Designing a minibinder against a TY-Chap domain protein

The target is the TY-Chap N-terminal domain-containing protein from Phyllobacterium: MRFYRIALFVSIMATSGGFSVCHATDRAAPTDLAIFIERYRCPVIARLATIHSNAGQETELDRYLILSTGHSQRYVQCRFIDNDKRMLCEASSGFFGPKEGEAGHYRMRSEGIEALARLGFSTDGSQGNYQTIVDGLQPSTYAKVAELLLSALFDGHGLSAESQIMINMARDHERKIEDCSNLPSG

The starting design is a 65-residue minibinder: MKKVFVPQQLLGEQRIMMTLEEVEEKLEELKEELEDSDDDDEEYREELEEAIIFLERVIEYVKSN

A model of the two together, with the target as the first chain:
């Protein structure tokens, strides 16, 4: 029952002992968010590249990307707009699901809403889902955009490093998806 | 004409941006499927009911905005 106290003292003692005490923190362990992004960034980048490379062959109805979970009210989705120069991205708010008091009702927690605000999403509930415009879509920015979308899903909907998600684009099964290893690092 | 996203897992992967008319047609299809579904297939019926709620909310949203 008392082993917890011993573990705490070991952690504290690593900081005593003079001016040369250093935290082994120059290369701190990755955060849960960083682990999640590393797992899924390549699938997102590849699909951004695939959609963008096919712009002249598709209508706007064919140019979208979805990051989804097993819960129907927890997703981030984007459509390409303005001749593929931008994306309109939405993080689900629960607006389109069961209402308060109904079975299956879901509402994003205040911490998630605050995270979306820090990522640049509108958090005005009168618009349904939370929204942002993503500018400057090009090969050199795909990684940054993937990080934004994955961060929005992760922090908005309270995921963990072990969370499983699906990443899909229009006609996902029909297209040859770009290889992430062949894309410019930027 | 407004276009709306519908989550892939509710409608499959073939098309998720729809016109309002397409959403209304899909809603009627789902209602018919719910009426025709086996009462004992509770999981499938719940999926249909959730999709119906979603599409009804989309229609309400589009007509209000």

The site combines a strand surface on the target, including Y64, I66, Y75, Q77 and R79, with loops carrying L61, F95, F96 and Q127. The binder lays its two strands and the loop between them over the strand surface and L61, and sets its second helix against F95 and F96. All structures and outcomes here are computed, and none comes from an assay. Each trial makes replacements in the binder and is compared with the incumbent, the best design so far.

What does R57->E do to the starting design? Predicted binding is far weaker, and the start remains the incumbent. From the second helix, R57 hydrogen bonds to the backbone of target F95 and G97 and lies against F96 and K99. With glutamate, no reliable bound arrangement emerges. An acid might seem to suit the nearby target K99, but it cannot donate hydrogen bonds to backbone carbonyls, which probably matters more.

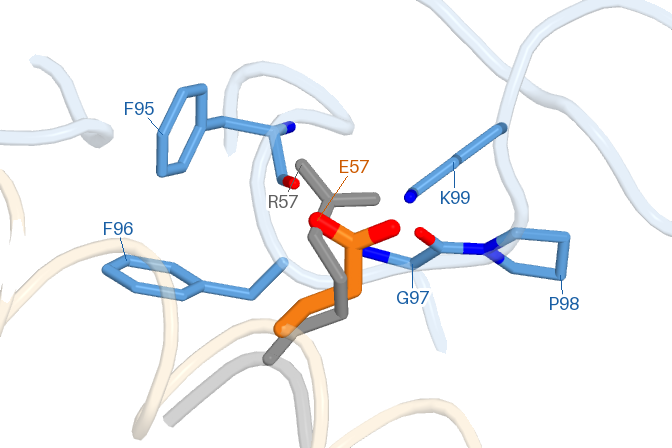
R57->E beside target F95, F96, G97 and K99, with the old side chain gray, the new one orange and target residues blue. The close-ups each come from a single predicted structure, whose polar contacts are dashed; the text goes by what most predictions agree on, which may be fewer bonds.

How do P7->L, Q8->M, R15->N and R57->S fare together? The design scores below the incumbent and is set aside. In the binder's loop, P7 had rested on target Y75, Q8 had hydrogen bonded to N168, and R15 had only grazed the target. Serine may be too short to replace R57's bonds, but the placement is again uncertain and no single replacement can be blamed.

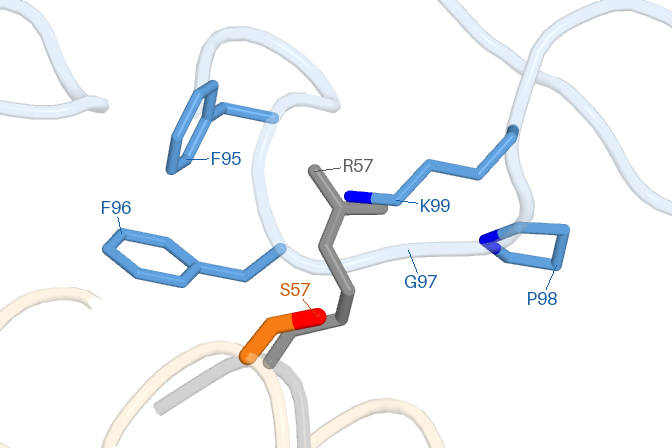
R57->S with target F95, F96, G97 and K99.

What follows from M17->V and F54->I? The pair is expected to enhance affinity and makes the new incumbent. On the second strand, V17 keeps methionine's contacts with target L61 and R79 but leaves Y64. In the helix, I54 meets target F96, as phenylalanine did. Elsewhere, the backbone of binder V6 gains a hydrogen bond to target Q77, and binder P7 reaches F96. The smaller, branched side chains may let the binder settle better, though their effects cannot be separated.

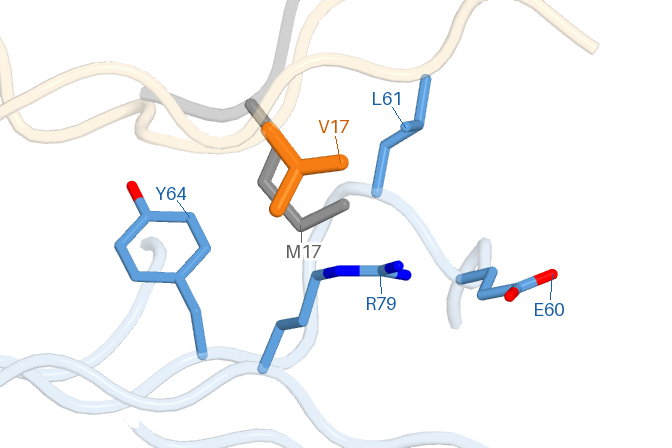
M17->V with target L61, Y64 and R79.

What happens with Y61->F, which removes a hydroxyl from the second helix? The design is predicted to bind better, and F61 is carried forward. The ring still sits against target F95, F96 and Q127, while a hydrogen bond to the S126 backbone disappears. This largely aromatic patch seems to value the ring more than a polar group that must shed water to bind.

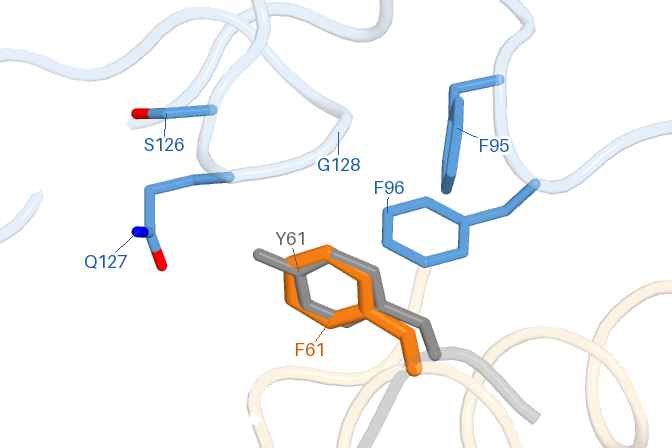
Y61->F with target F95, F96, S126 and Q127.

Where do F5->H, R15->K, I54->F and F61->M lead? Their predicted effect is negative, and the incumbent stays. On the first strand, F5 had covered target Q77, C78, R79 and E90, whereas histidine reaches only R79, with a hydrogen bond. K15 lacks the backbone bond that R15 made to target Y64. F54 and M61 keep the same partners, but the binder shifts. Thinner coverage of the target's strands is one plausible cause.

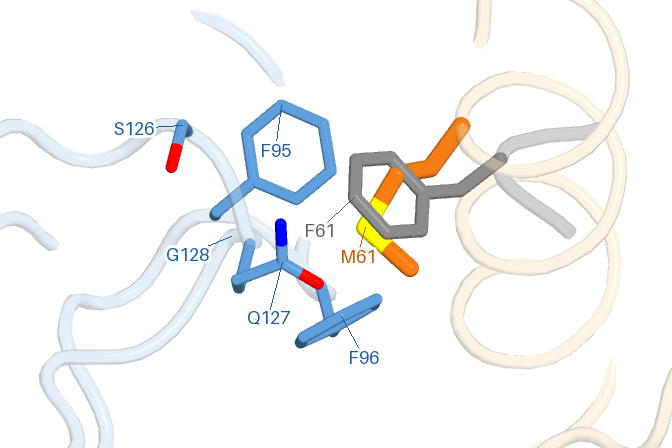
F61->M with target F95, F96 and Q127.

What about F5->Y, V6->A, Q8->R and R15->E? Predicted binding is weaker, so none is kept. Y5 hydrogen bonds to target R79 but leaves Q77 and C78. Positions 6 and 8 both lose backbone bonds to target Q77, and E15 brings negative charge close to target D62. Any of these could outweigh the new bonding.

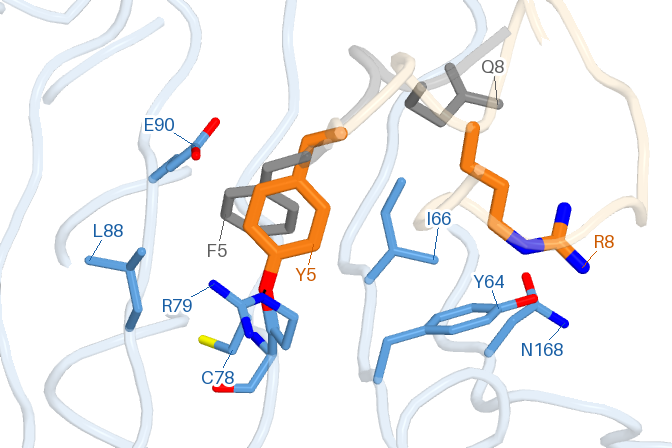
F5->Y and Q8->R with target I66, C78, R79 and E90.

Does F5->M alone make a difference? Predicted binding is about the same, and the incumbent keeps F5. Methionine covers target Q77, C78, R79 and E90 as the ring did, and also reaches L88. A flexible nonpolar chain apparently serves as well as an aromatic one here.

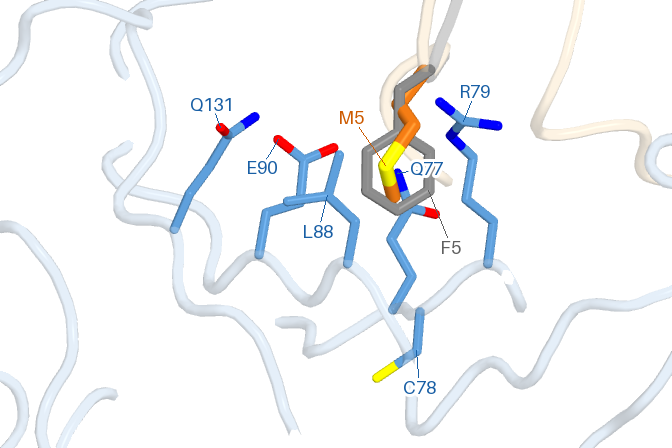
F5->M with target Q77, C78, R79, L88 and E90.

What comes of P7->S, Q8->L, Q14->F and I54->F? The design is predicted to bind worse and is dropped. The loop gives up contacts with target I66, S68 and Y75, along with backbone bonds to Q77 and Y64. The binder shifts, and its S7, L8 and F54 meet the target's N-terminal segment around I6 and A7. These new contacts seem a poor exchange for the hold on the strands.

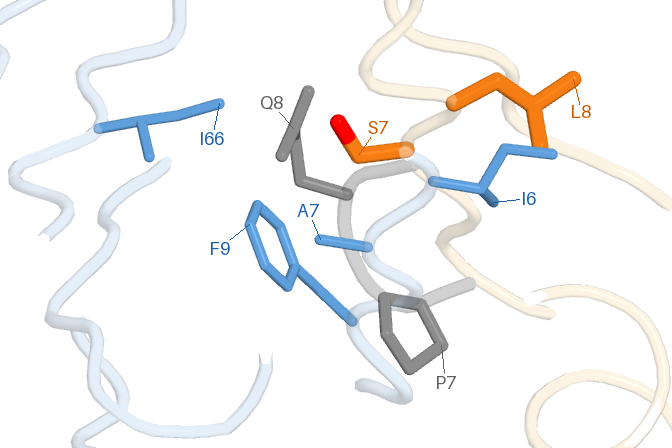
Q8->L and P7->S with target I6, A7, F9 and I66, the old binder laid onto the new pose.

What is the effect of K3->I on the first strand? It scores above the incumbent and takes its place. Lysine formed a salt bridge with target E60 and touched L61, and isoleucine keeps only the L61 contact. Binder L10 also gains contact with target H71, while a few other contacts fade. An exposed salt bridge is often worth little, and a branched, strand-favoring residue may be the better partner for leucine.

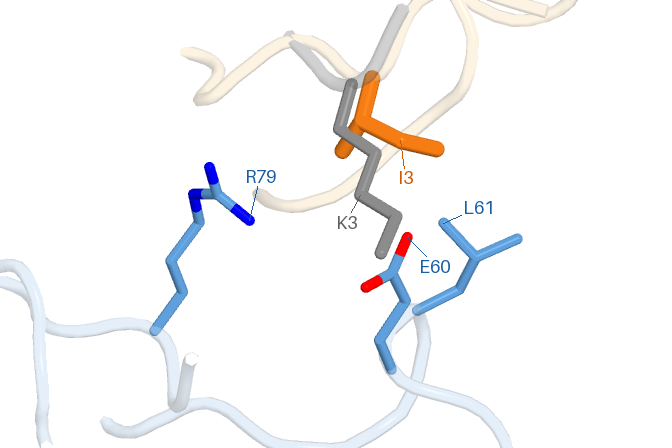
K3->I with target E60, L61 and R79.

How does the binder take L10->H, Q14->V, E22->K and F61->Y? These are expected to reduce affinity greatly, and the incumbent holds. H10 loses leucine's contacts with target H71 and S72, and V14 loses the backbone bond to Y64 and the contact with I66. Position 22 is at most marginal to the interface. Y61 restores a hydroxyl whose removal was favorable earlier, so both loop and helix may contribute to the loss.

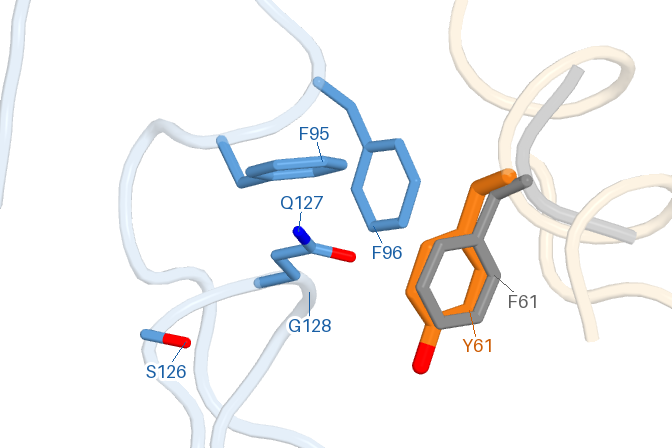
F61->Y with target F95, F96, Q127 and G128.

What results from P7->I, I16->M, V17->Y and I54->Y? The design scores far below the incumbent and is discarded. I7 trades target F96 for Y75, and Y54 hydrogen bonds to Y75. I16 had spanned target Y64, I66 and Q77, but methionine retains only Y64. Y17 spreads onto target Q77, C78 and R79, while the binder shifts and its F5 loses C78, R79 and L88. The bulky tyrosine may be crowding F5 out, although it is not tested alone.

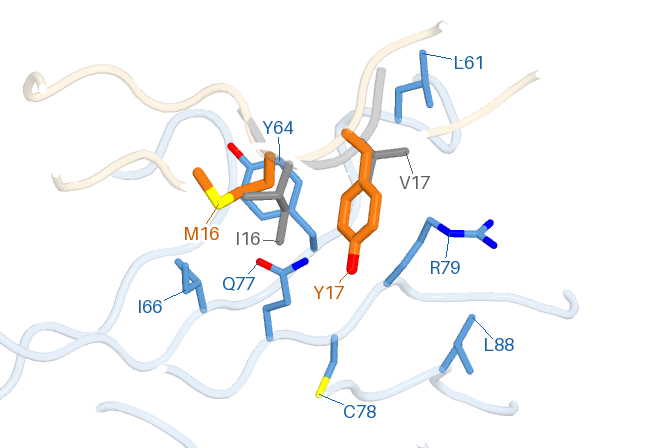
V17->Y and I16->M with target Y64, I66, Q77, C78 and R79.

Can R57->K, which keeps the charge, stand in for arginine? By itself its predicted effect is negative, so R57 stays. In this incumbent, arginine lies against target F96 and K99 and forms a salt bridge with E102. Lysine hydrogen bonds to the backbone of target F95 and G97, but loses that bridge and approaches the positive R107. The less favorable charge pairing may explain the drop.

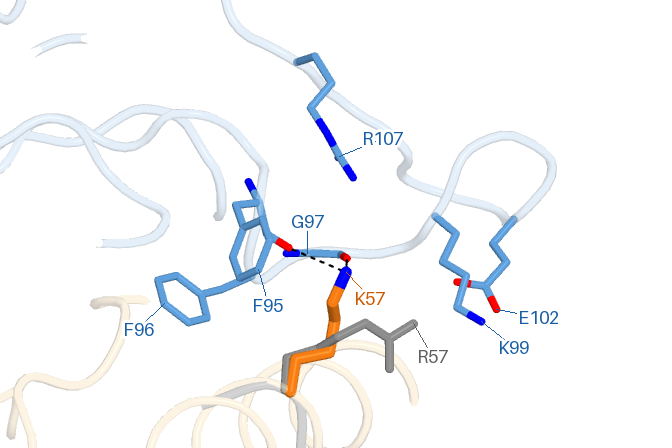
R57->K with target F95, G97, E102 and R107.

What does F61->Q do? Predicted binding is far weaker, and F61 remains. Glutamine still touches target F95, F96 and Q127 and adds a hydrogen bond to the S126 backbone, while binder L10 loses target H71 and S72. As with tyrosine, the S126 bond brings no net advantage, and a polar amide is probably a poor substitute for a ring against two phenylalanines.

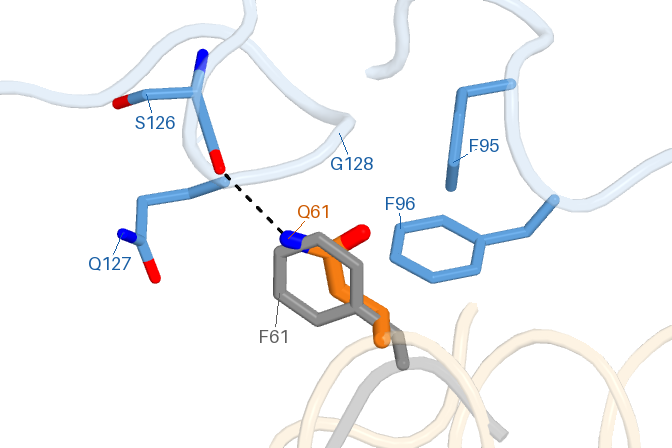
F61->Q with target F95, F96, S126 and Q127.

How does F5->M fare when paired with I54->T? The design scores about level with the incumbent, which is retained. M5 has the same target partners as F5. I54 now only brushes the target, whereas threonine touches F96 and hydrogen bonds to its backbone. Position 54 appears to tolerate a small polar residue without an evident gain.

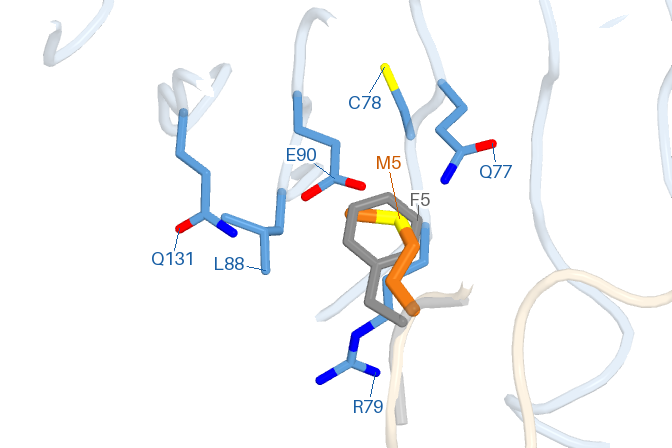
F5->M with target Q77, C78, R79, L88 and E90.

What happens when F5->M, Q8->P, Q14->N and R57->K are combined? Predicted binding is stronger, and all four enter the incumbent. M5 and N14 preserve their predecessors' contacts. P8 gives up hydrogen bonds to the backbone of target H71 and S72 and rests on I66 and Y75, while binder P7 regains Y75. K57 bonds to the backbone of target F95 and G97. Since M5 alone was neutral and K57 alone unfavorable, the loop replacements are plausible contributors, perhaps because consecutive prolines stiffen the loop. No trial isolates them, however.

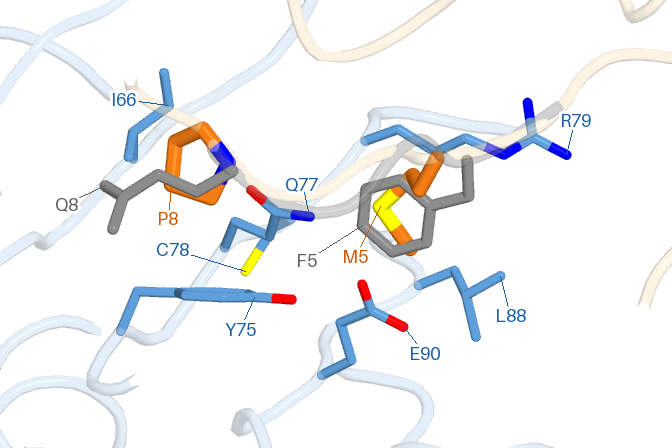
F5->M and Q8->P with target I66, Y75, Q77, R79 and L88.

This design is the best overall. It is predicted to bind far better than the start, with a confidently modelled interface, and carries K3->I, F5->M, Q8->P, Q14->N, M17->V, F54->I, R57->K and Y61->F.

Its sequence is: MKIVMVPPQLLGENRIVMTLEEVEEKLEELKEELEDSDDDDEEYREELEEAIIILEKVIEFVKSN

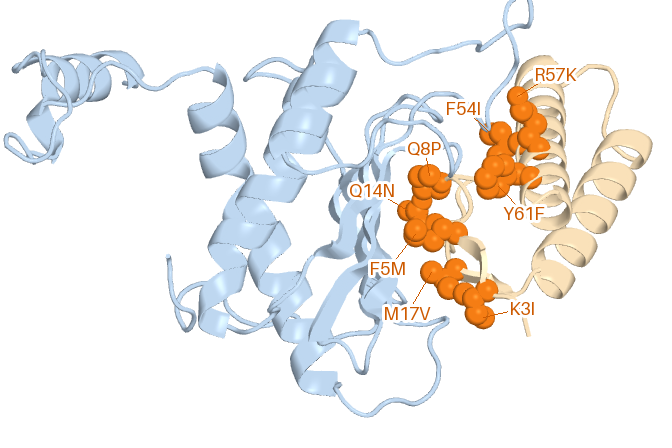
The whole final complex, with the target pale blue, the binder pale orange and side chains that differ from the start as orange spheres.

Along the binder's strands and loop, the predictions favor nonpolar side chains: isoleucine at 3 against target L61, phenylalanine or methionine at 5 across Q77, C78, R79, L88 and E90, and compact I16 and V17 around Y64. The best design holds prolines at 7 and 8 against target Y75, with backbone bonds from positions 6 and 14 to Q77 and Y64, although these features are only tested in groups.

On the second helix, the predictions favor phenylalanine at 61 against target F95 and F96, isoleucine or threonine at 54, and a long, positive hydrogen bond donor at 57. Arginine leads there in the direct comparison, though lysine serves in the best combination. They disfavor an acid at 57, glutamine or tyrosine at 61 and, less certainly, bulk at 17 or loop replacements that break the backbone bonds to the target's strands.